User: The target is the N-terminal Ras-GEF domain-containing protein from Panheteroptera, possibly just one domain of it. Its sequence is: MLQAVVYREGNLVSGRLEALIQHMVPTNDYYPDRAFLFAFLLTSRLFVKPHDLLGQICNESSAKEKMEGPSQPLIRLIGEWSETFPYDFRDERVMSHVREVAESCVGLEEDTRGEVSLVLQSLLEKLTSLERYEAYIHSVRAHATASLGSLSQVSL
The starting minibinder is: MSRRRPGETPAERRRRLDEEKVRAARAFPAISRSLLEESEDPEEAARGFAELYRLFLDYFAQRFREIQ

This is the structural model for those sequences.
């Protein structure tokens, strides 16, 4: 039996990995504390790859909701994860889960569809910004290298 | 999300986010200790957590100083 996640005076004290993963799983009646979400997303990456963690959360969320479709809390969790650790979403295996969740929301209420759209738009904007920044840094390094090479030839 | 909640003032948002950061700062070592106890290579895991913790503290310490 999994050891429960233990809180004392509002502060997390302990929990085994599988219990902590379960504590991440949102439902219509439960959403993880943001402080826990951030701390666990950061610490868990030494043991669980982001794509495996998200896949597990999605599977557990579906099982708890009895396959009635993605819960709105799962969309919210993906949005908060992408705000905090956008680099994780450069992995296509992570995005595969995101797309599956988004596709399952097509037939849902307009408010839910709107939230999905905003989350996806924000995520894509962040990924585009990361790509532009990386291209800029590469360009700066390439220019500096070329300048040093020119100076080296002149001094010959 | 770090975005403003409906009806929340900027001061209320700042206070909420600061409180969340304090709770996260307490959660990090508790989670790390629990995961370390499950690790098959605790020395390697401890080094990883130490590095993540330094980055975590640098980020939040900078934010606390900026709060003034």
């Amino acid at each position: 039996m999994l050891q429960a996640v233990v809180y004392r005076e509002g502060n997390l004290v302990s929990g085994r990995l599988e219990a902590l993963i379960q504590h991440m799983v949102p439902t219509n009646d439960y959403y993880p504390d943001r402080a826990f979400l951030f701390a666990f997303l950061l610490t868990s990456r030494l043991f669980v790859k982001p794509h495996d963690l998200l896949g597990q959360i999605c599977n557990e969320s579906s099982a708890k909701e009895k396959m009635e479709g993605p819960s709105q809390p799962l969309i919210r969790l993906i949005g908060e994860w992408s705000e905090t650790f956008p680099y994780d979403f450069r992995d296509e295996r992570v995005m595969s889960h995101v797309r599956e969740v988004a596709e399952s929301c097509v037939g849902l209420e307009e408010d839910t569809r709107g939230e999905v759209s905003l989350v996806l738009q924000s995520l894509l904007e962040k990924l585009t910004s990361l790509e532009r920044y990386e291209a800029y840094i590469h360009s700066v390094r390439a220019h500096a290298t070329a300048s040093l090479g020119s100076l080296s030839q002149v001094s010959l | 999300m770090s975005r403003r909640r409906p009806g929340e003032t900027p001061a209320e948002r700042r206070r909420r986010l600061d409180e969340e950061k304090v709770r996260a700062a307490r959660a990090f070592p508790a989670i790390s200790r629990s995961l370390l106890e499950e690790s098959e290579d605790p020395e390697e895991a401890a080094r990883g957590f130490a590095e993540l913790y330094r980055l975590f503290l640098d980020y939040f310490a900078q934010r606390f100083r900026e709060i003034q």
Both the structures and the outcomes here are computed; they reflect predicted interface quality, and no experiment stands behind them. Take F28M first, on the binder's helix 1. What does it do?

Reply: It is predicted to bind worse than the parent, so F28 stays. F28 lies against the target's L42 and T43. M28 reaches A39 and T43 instead, and nearby L35 of the binder loses its contact with T43. Losing the broad aromatic ring may weaken the fit here.

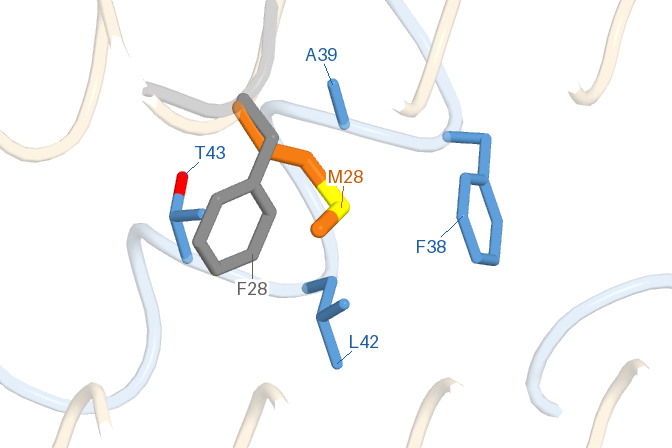
Close-up of F28M, with the old side chain gray, the new one orange, and the target's F38, A39, L42 and T43 blue. Only one of the repeated predictions is pictured each time, with dashes for its possible hydrogen bonds; only those that persist from model to model count as bonds in the text.

User: What if the same F28M is joined by a second helix 1 mutation, as A24V/F28M?

Reply: Predicted affinity is higher, and the double variant becomes the new parent. A24 touches only the target's A35, whereas V24 covers both A35 and F38. M28 now sits against A39 and L42. The binder also shifts in its computed pose: L52 gains T43 and Y59 gains T84, while R23 gives up a salt bridge with D33 and A30 leaves L12 and V13. Since F28M alone scores worse, the larger nonpolar side chain at 24 probably makes the difference, at least alongside M28.

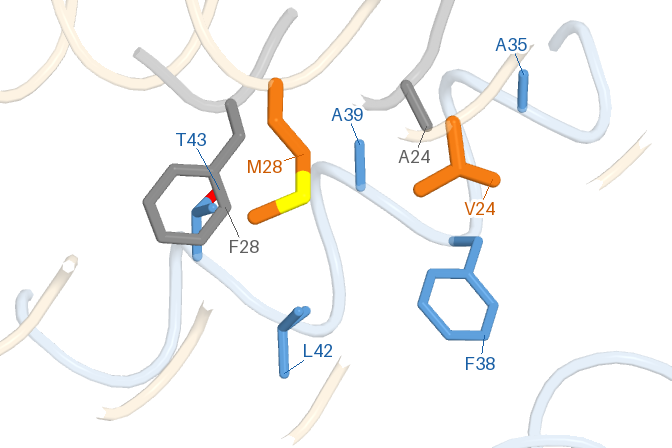
Close-up of A24V/F28M, with the target's A35, F38, A39, L42 and T43.

User: A27 is on the same helix. How does A27G fare?

Reply: It underperforms the parent in silico by a wide margin, and A27 is kept. A27 has only marginal contact with the target's A35 and A39, yet with G27 the model no longer places the binder with confidence. Glycine has no side chain and makes a helix more flexible, which may be why so small a change matters.

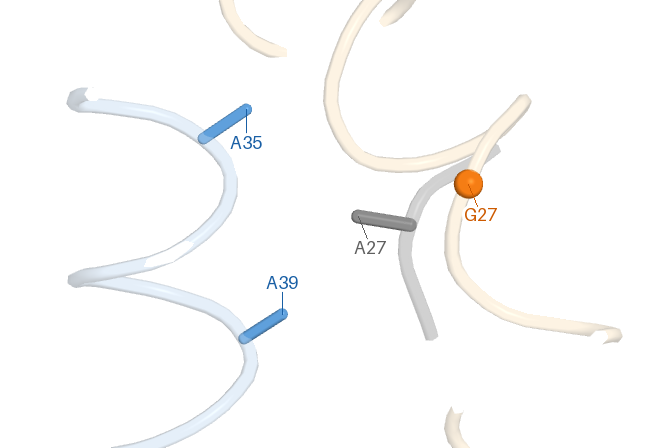
Close-up of A27G, laid onto the earlier design's pose, with the target's A35 and A39.

User: Over on helix 2, what about L55V?

Reply: This mutation is expected to hurt badly, so the parent is unchanged. L55 has no lasting contact with the target in the parent, and the V55 variant has no reliable pose to compare. The contacts therefore don't explain the drop.

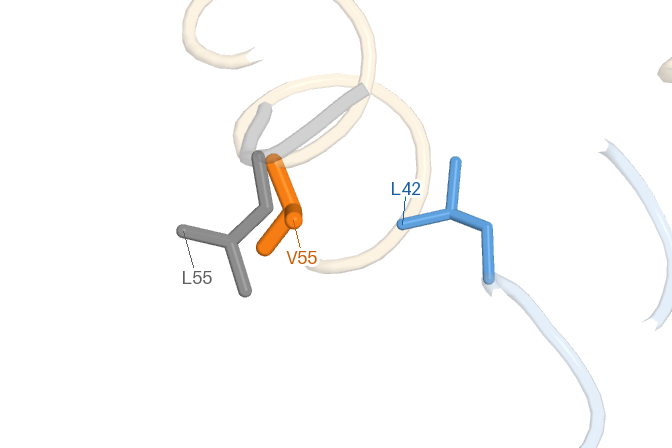
Close-up of L55V, with the target's L42.

User: Near the end of helix 2, consider Y59D/F60W.

Reply: The pair is predicted to bind much worse, and neither mutation is carried forward. Y59 rests against the target's F38 and T84, and F60 also meets F38. Once both are changed, the predicted binding pose is no longer dependable. D59 swaps an aromatic ring for a negative charge beside a phenylalanine, a plausible cause of trouble, but this variant cannot separate it from F60W.

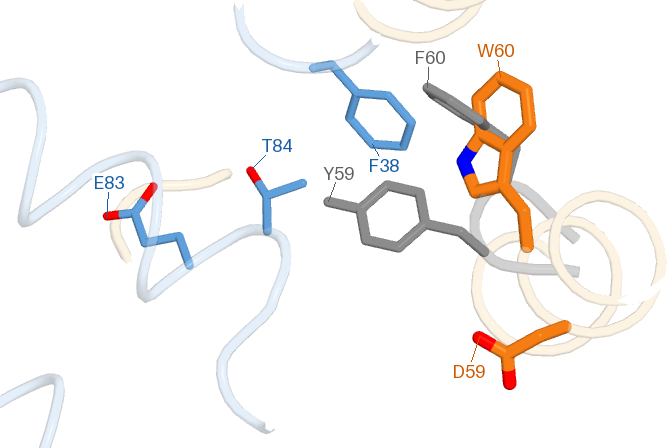
Close-up of Y59D/F60W, laid onto the earlier design's pose, with the target's F38, E83 and T84.

User: At the start of helix 2, does A45L change anything?

Reply: Predicted affinity is much lower, so A45 remains. That is surprising from the contacts alone: A45 only grazes the target's L46 and F47, while L45 presses firmly against both, and R23 regains its salt bridge with D33. The extra bulk may crowd this spot, but the listed contacts don't show it.

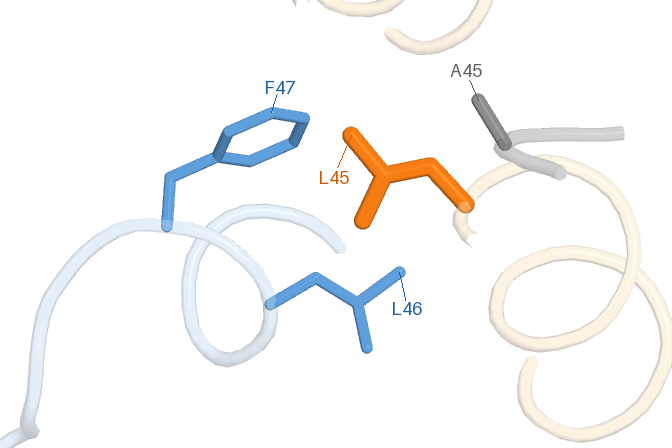
Close-up of A45L, with the target's L46 and F47.

User: Back to position 27 on helix 1, this time with A27L.

Reply: A27L outperforms the parent in silico and is carried forward, giving a parent with V24, L27 and M28. Where A27 made slight contact with A35 and A39, L27 settles against the target's L12, A35 and F36. M28 also gains T43, A30 gains V13 and I31 gains L12, at the cost of L52's contact with R45. A longer nonpolar side chain probably suits these mostly nonpolar neighbors.

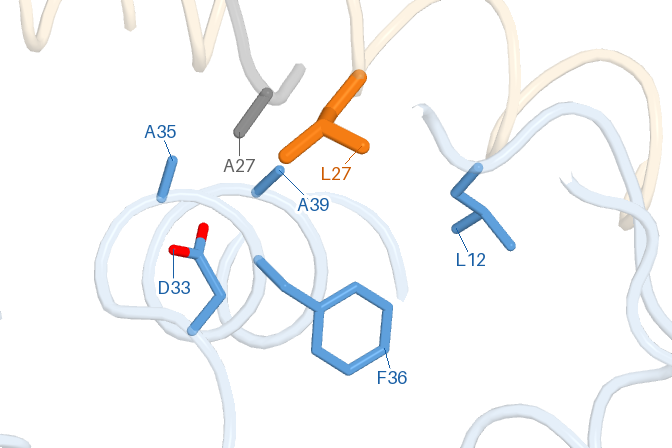
Close-up of A27L, with the target's L12, D33, A35, F36 and A39.

User: What about R3K, in the loop before helix 1?

Reply: The prediction is essentially level with the parent, which stays as it is. R3 has only a loose contact with the target's E83. K3 keeps the positive charge but lies near R34 of the target, which is also positive. With so little contact at stake, a neutral result is unsurprising.

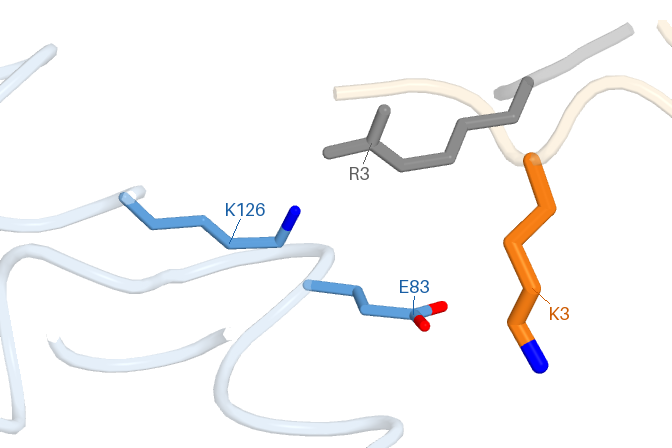
Close-up of R3K, with the target's E83 and K126.

User: Now a pair across the two helices, L27A/F49Y.

Reply: It is predicted to bind far worse, so L27 and F49 both stay. L27 covers L12, A35 and F36, and F49 of helix 2 lies against the target's T43, L46 and F47. With both replaced, the pose can't be trusted. L27A merely restores the residue found in the previous parent, which ranks lower but not drastically so. Most of the fall therefore points to F49Y, perhaps because it brings a polar hydroxyl to a largely nonpolar patch.

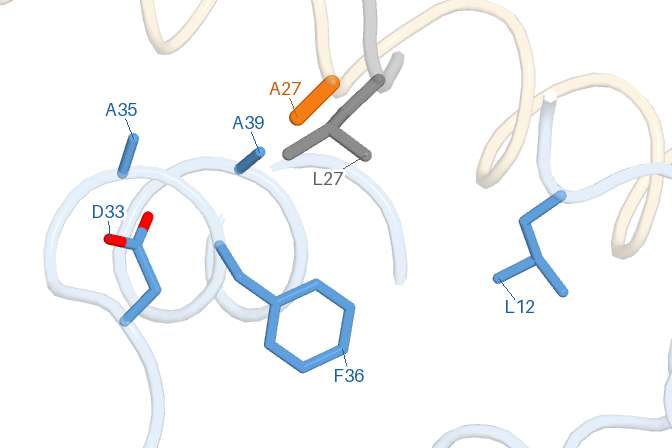
Close-up of L27A from the L27A/F49Y variant, with the target's L12, D33, A35, F36 and A39.

User: And F56P, in the middle of helix 2?

Reply: The variant does much worse in the predictions, and F56 is retained. F56 sits on the target's F38; P56 has no stable contact, and the binder moves. I31 loses L12, L52 loses T43 and Y59 loses F38, with only a contact between A45 and F47 gained. Proline disrupts helices, so the damage probably goes beyond the lost ring.

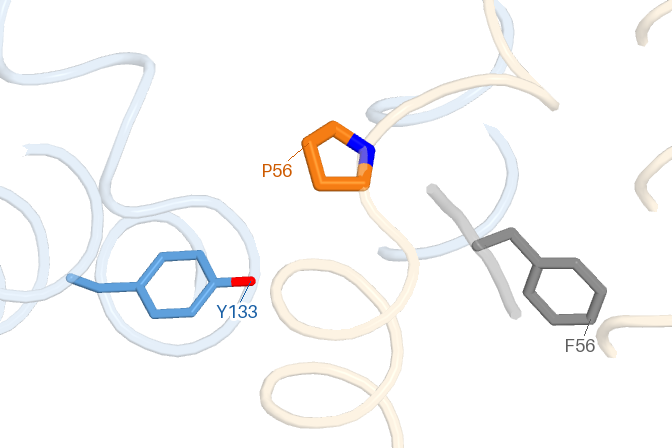
Close-up of F56P, with the old binder laid onto the new pose and the target's Y133 shown.

User: Try R26Y/S39N, one mutation on helix 1 and one in the loop after it.

Reply: Predicted affinity drops sharply, and the parent keeps R26 and S39. R26 has a slight contact with the target's N11, which Y26 doesn't hold. N39 stays against F47, just as S39 does. The loss of a positive charge at 26 might matter, but the contacts are too small to account for the size of the drop, and the two mutations aren't tested apart.

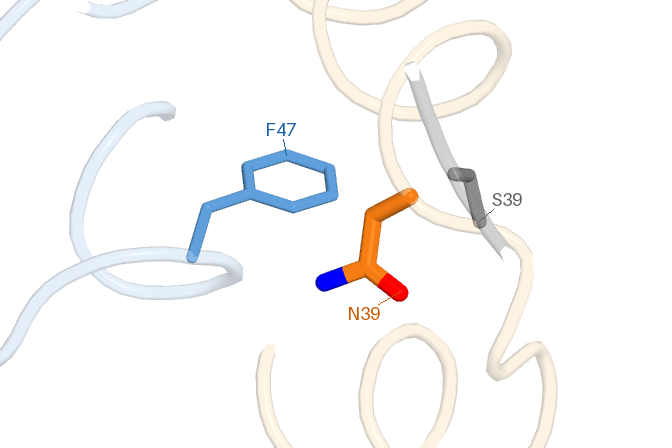
Close-up of S39N from the R26Y/S39N variant, with the target's F47.

User: What does E44A on helix 2 do?

Reply: It makes no real difference to the prediction, so E44 is left in place. Neither E44 nor A44 has a lasting contact with the target, which fits a neutral outcome. Some contacts elsewhere do fade, between L27 and L12, A30 and V13, and I31 and L12, but they don't move the ranking.

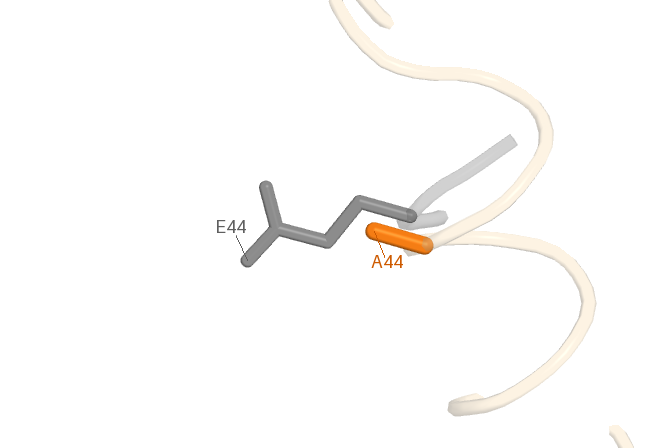
Close-up of E44A, with no target residue near enough to be drawn.

User: Next is E38Q/Y59M, with one mutation at the end of helix 1 and one on helix 2.

Reply: The double variant is expected to bind much worse, and neither mutation is kept. E38 forms a salt bridge with the target's R16 and a hydrogen bond to the backbone of L17. Q38 keeps that hydrogen bond and adds one to G15, but, being neutral, it can't keep the salt bridge. M59 holds on to F38 while exchanging T84 for F85. R23 regains its salt bridge with D33, which doesn't rescue the variant. Lost charge at 38 and lost aromaticity at 59 are both plausible causes, and this pair can't rank them.

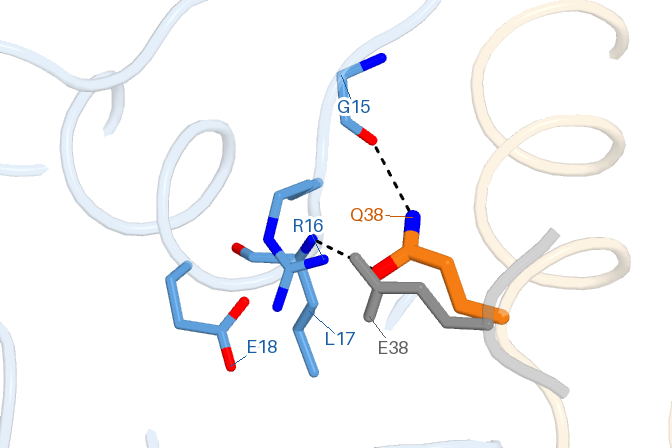
Close-up of E38Q from the E38Q/Y59M variant, with the target's G15, R16, L17 and E18.

User: Then take position 59 by itself, as Y59W.

Reply: Y59W alone underperforms the parent by a large margin in silico, so Y59 stays. The tyrosine's contacts with F38 and T84 give way to a pose the model can't settle. Tryptophan is aromatic too, so a ring alone doesn't seem to be enough; its larger size may not fit here.

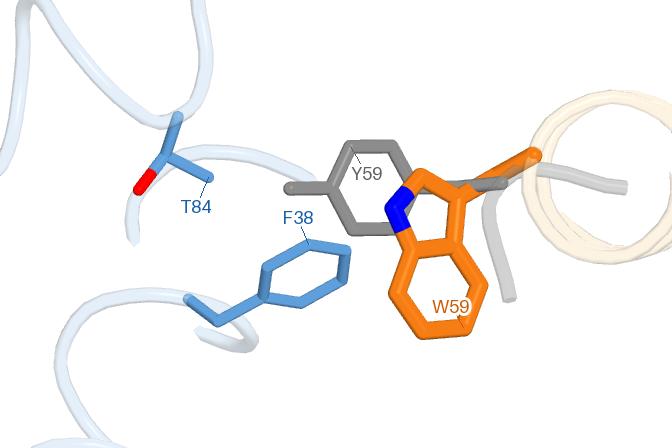
Close-up of Y59W, laid onto the earlier design's pose, with the target's F38 and T84.

User: How about S2G, near the binder's first residue?

Reply: The predicted result is practically unchanged, and S2 is kept. Position 2 has no lasting contact with the target either way, so there is little for the mutation to disturb. I31 loses its contact with L12, with no visible effect on the ranking.

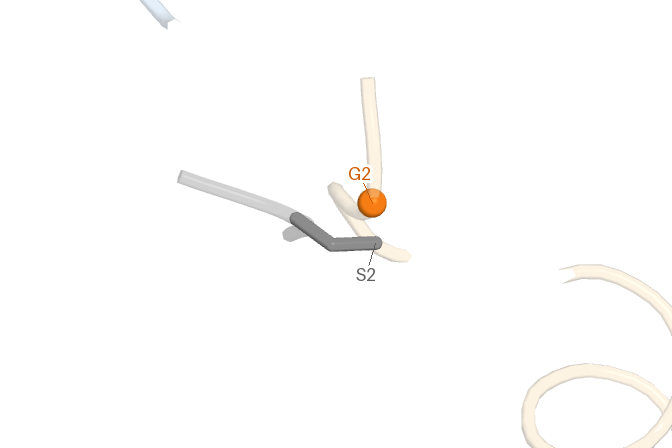
Close-up of S2G, with no target residue near enough to be drawn.

User: And F49Y/L52F, both on helix 2?

Reply: Predicted affinity is far lower, and the parent holds. F49 lies on T43, L46 and F47, and L52 on L42, T43 and L46, so both mutations fall in one nonpolar patch. The variant has no dependable pose. F49Y again adds a polar group there, while L52F adds bulk; the share due to L52F is unknown.

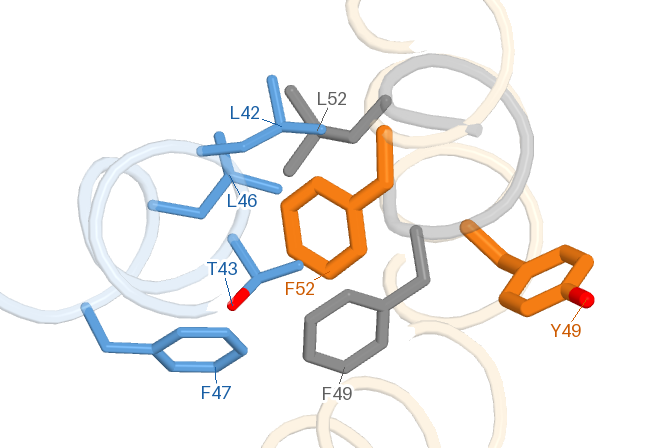
Close-up of F49Y/L52F, with the target's L42, T43, L46 and F47.

User: Which design stands as the best?

Reply: It is the parent carrying A24V, A27L and F28M, predicted to bind far better than the starting design: MSRRRPGETPAERRRRLDEEKVRVARLMPAISRSLLEESEDPEEAARGFAELYRLFLDYFAQRFREIQ

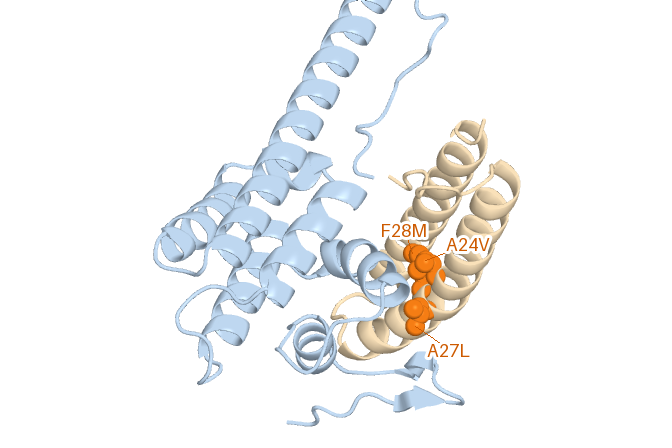
The whole final complex, with the target pale blue, the binder pale orange, and the side chains at 24, 27 and 28 as orange spheres.

User: So what does this target want from a binder?

Reply: The predictions favor two helices that cover a nonpolar surface, with charged contacts at its edge. On helix 1, positions 24 and 27 favor mid-sized nonpolar side chains: V24 meets A35 and F38, and L27 meets L12, A35 and F36. Glycine at 27 is best avoided. M28 works beside V24, though not as a lone change from F28. I31 and L35 add further nonpolar contact, but neither is varied here.

On helix 2, F49 is best left without a hydroxyl, and F56 should not become proline. Y59 looks especially particular: tryptophan alone fails, and aspartate and methionine fail in pairs. L52 and F60 also face the target, but their replacements appear only in pairs. Leucine is favored at 55, where the final model has it touching L156, and alanine at 45, where more contact came with a worse prediction.

For charge, E20 pairs with R34 and E38 with R16. Keeping both acids is sensible, although E20 is untested and E38Q is tested only alongside Y59M. Positions 2, 3 and 44 tolerate the changes tried, so they offer little to gain. The broader lesson is that added contacts alone don't guarantee a better prediction; the side chain must also suit its place.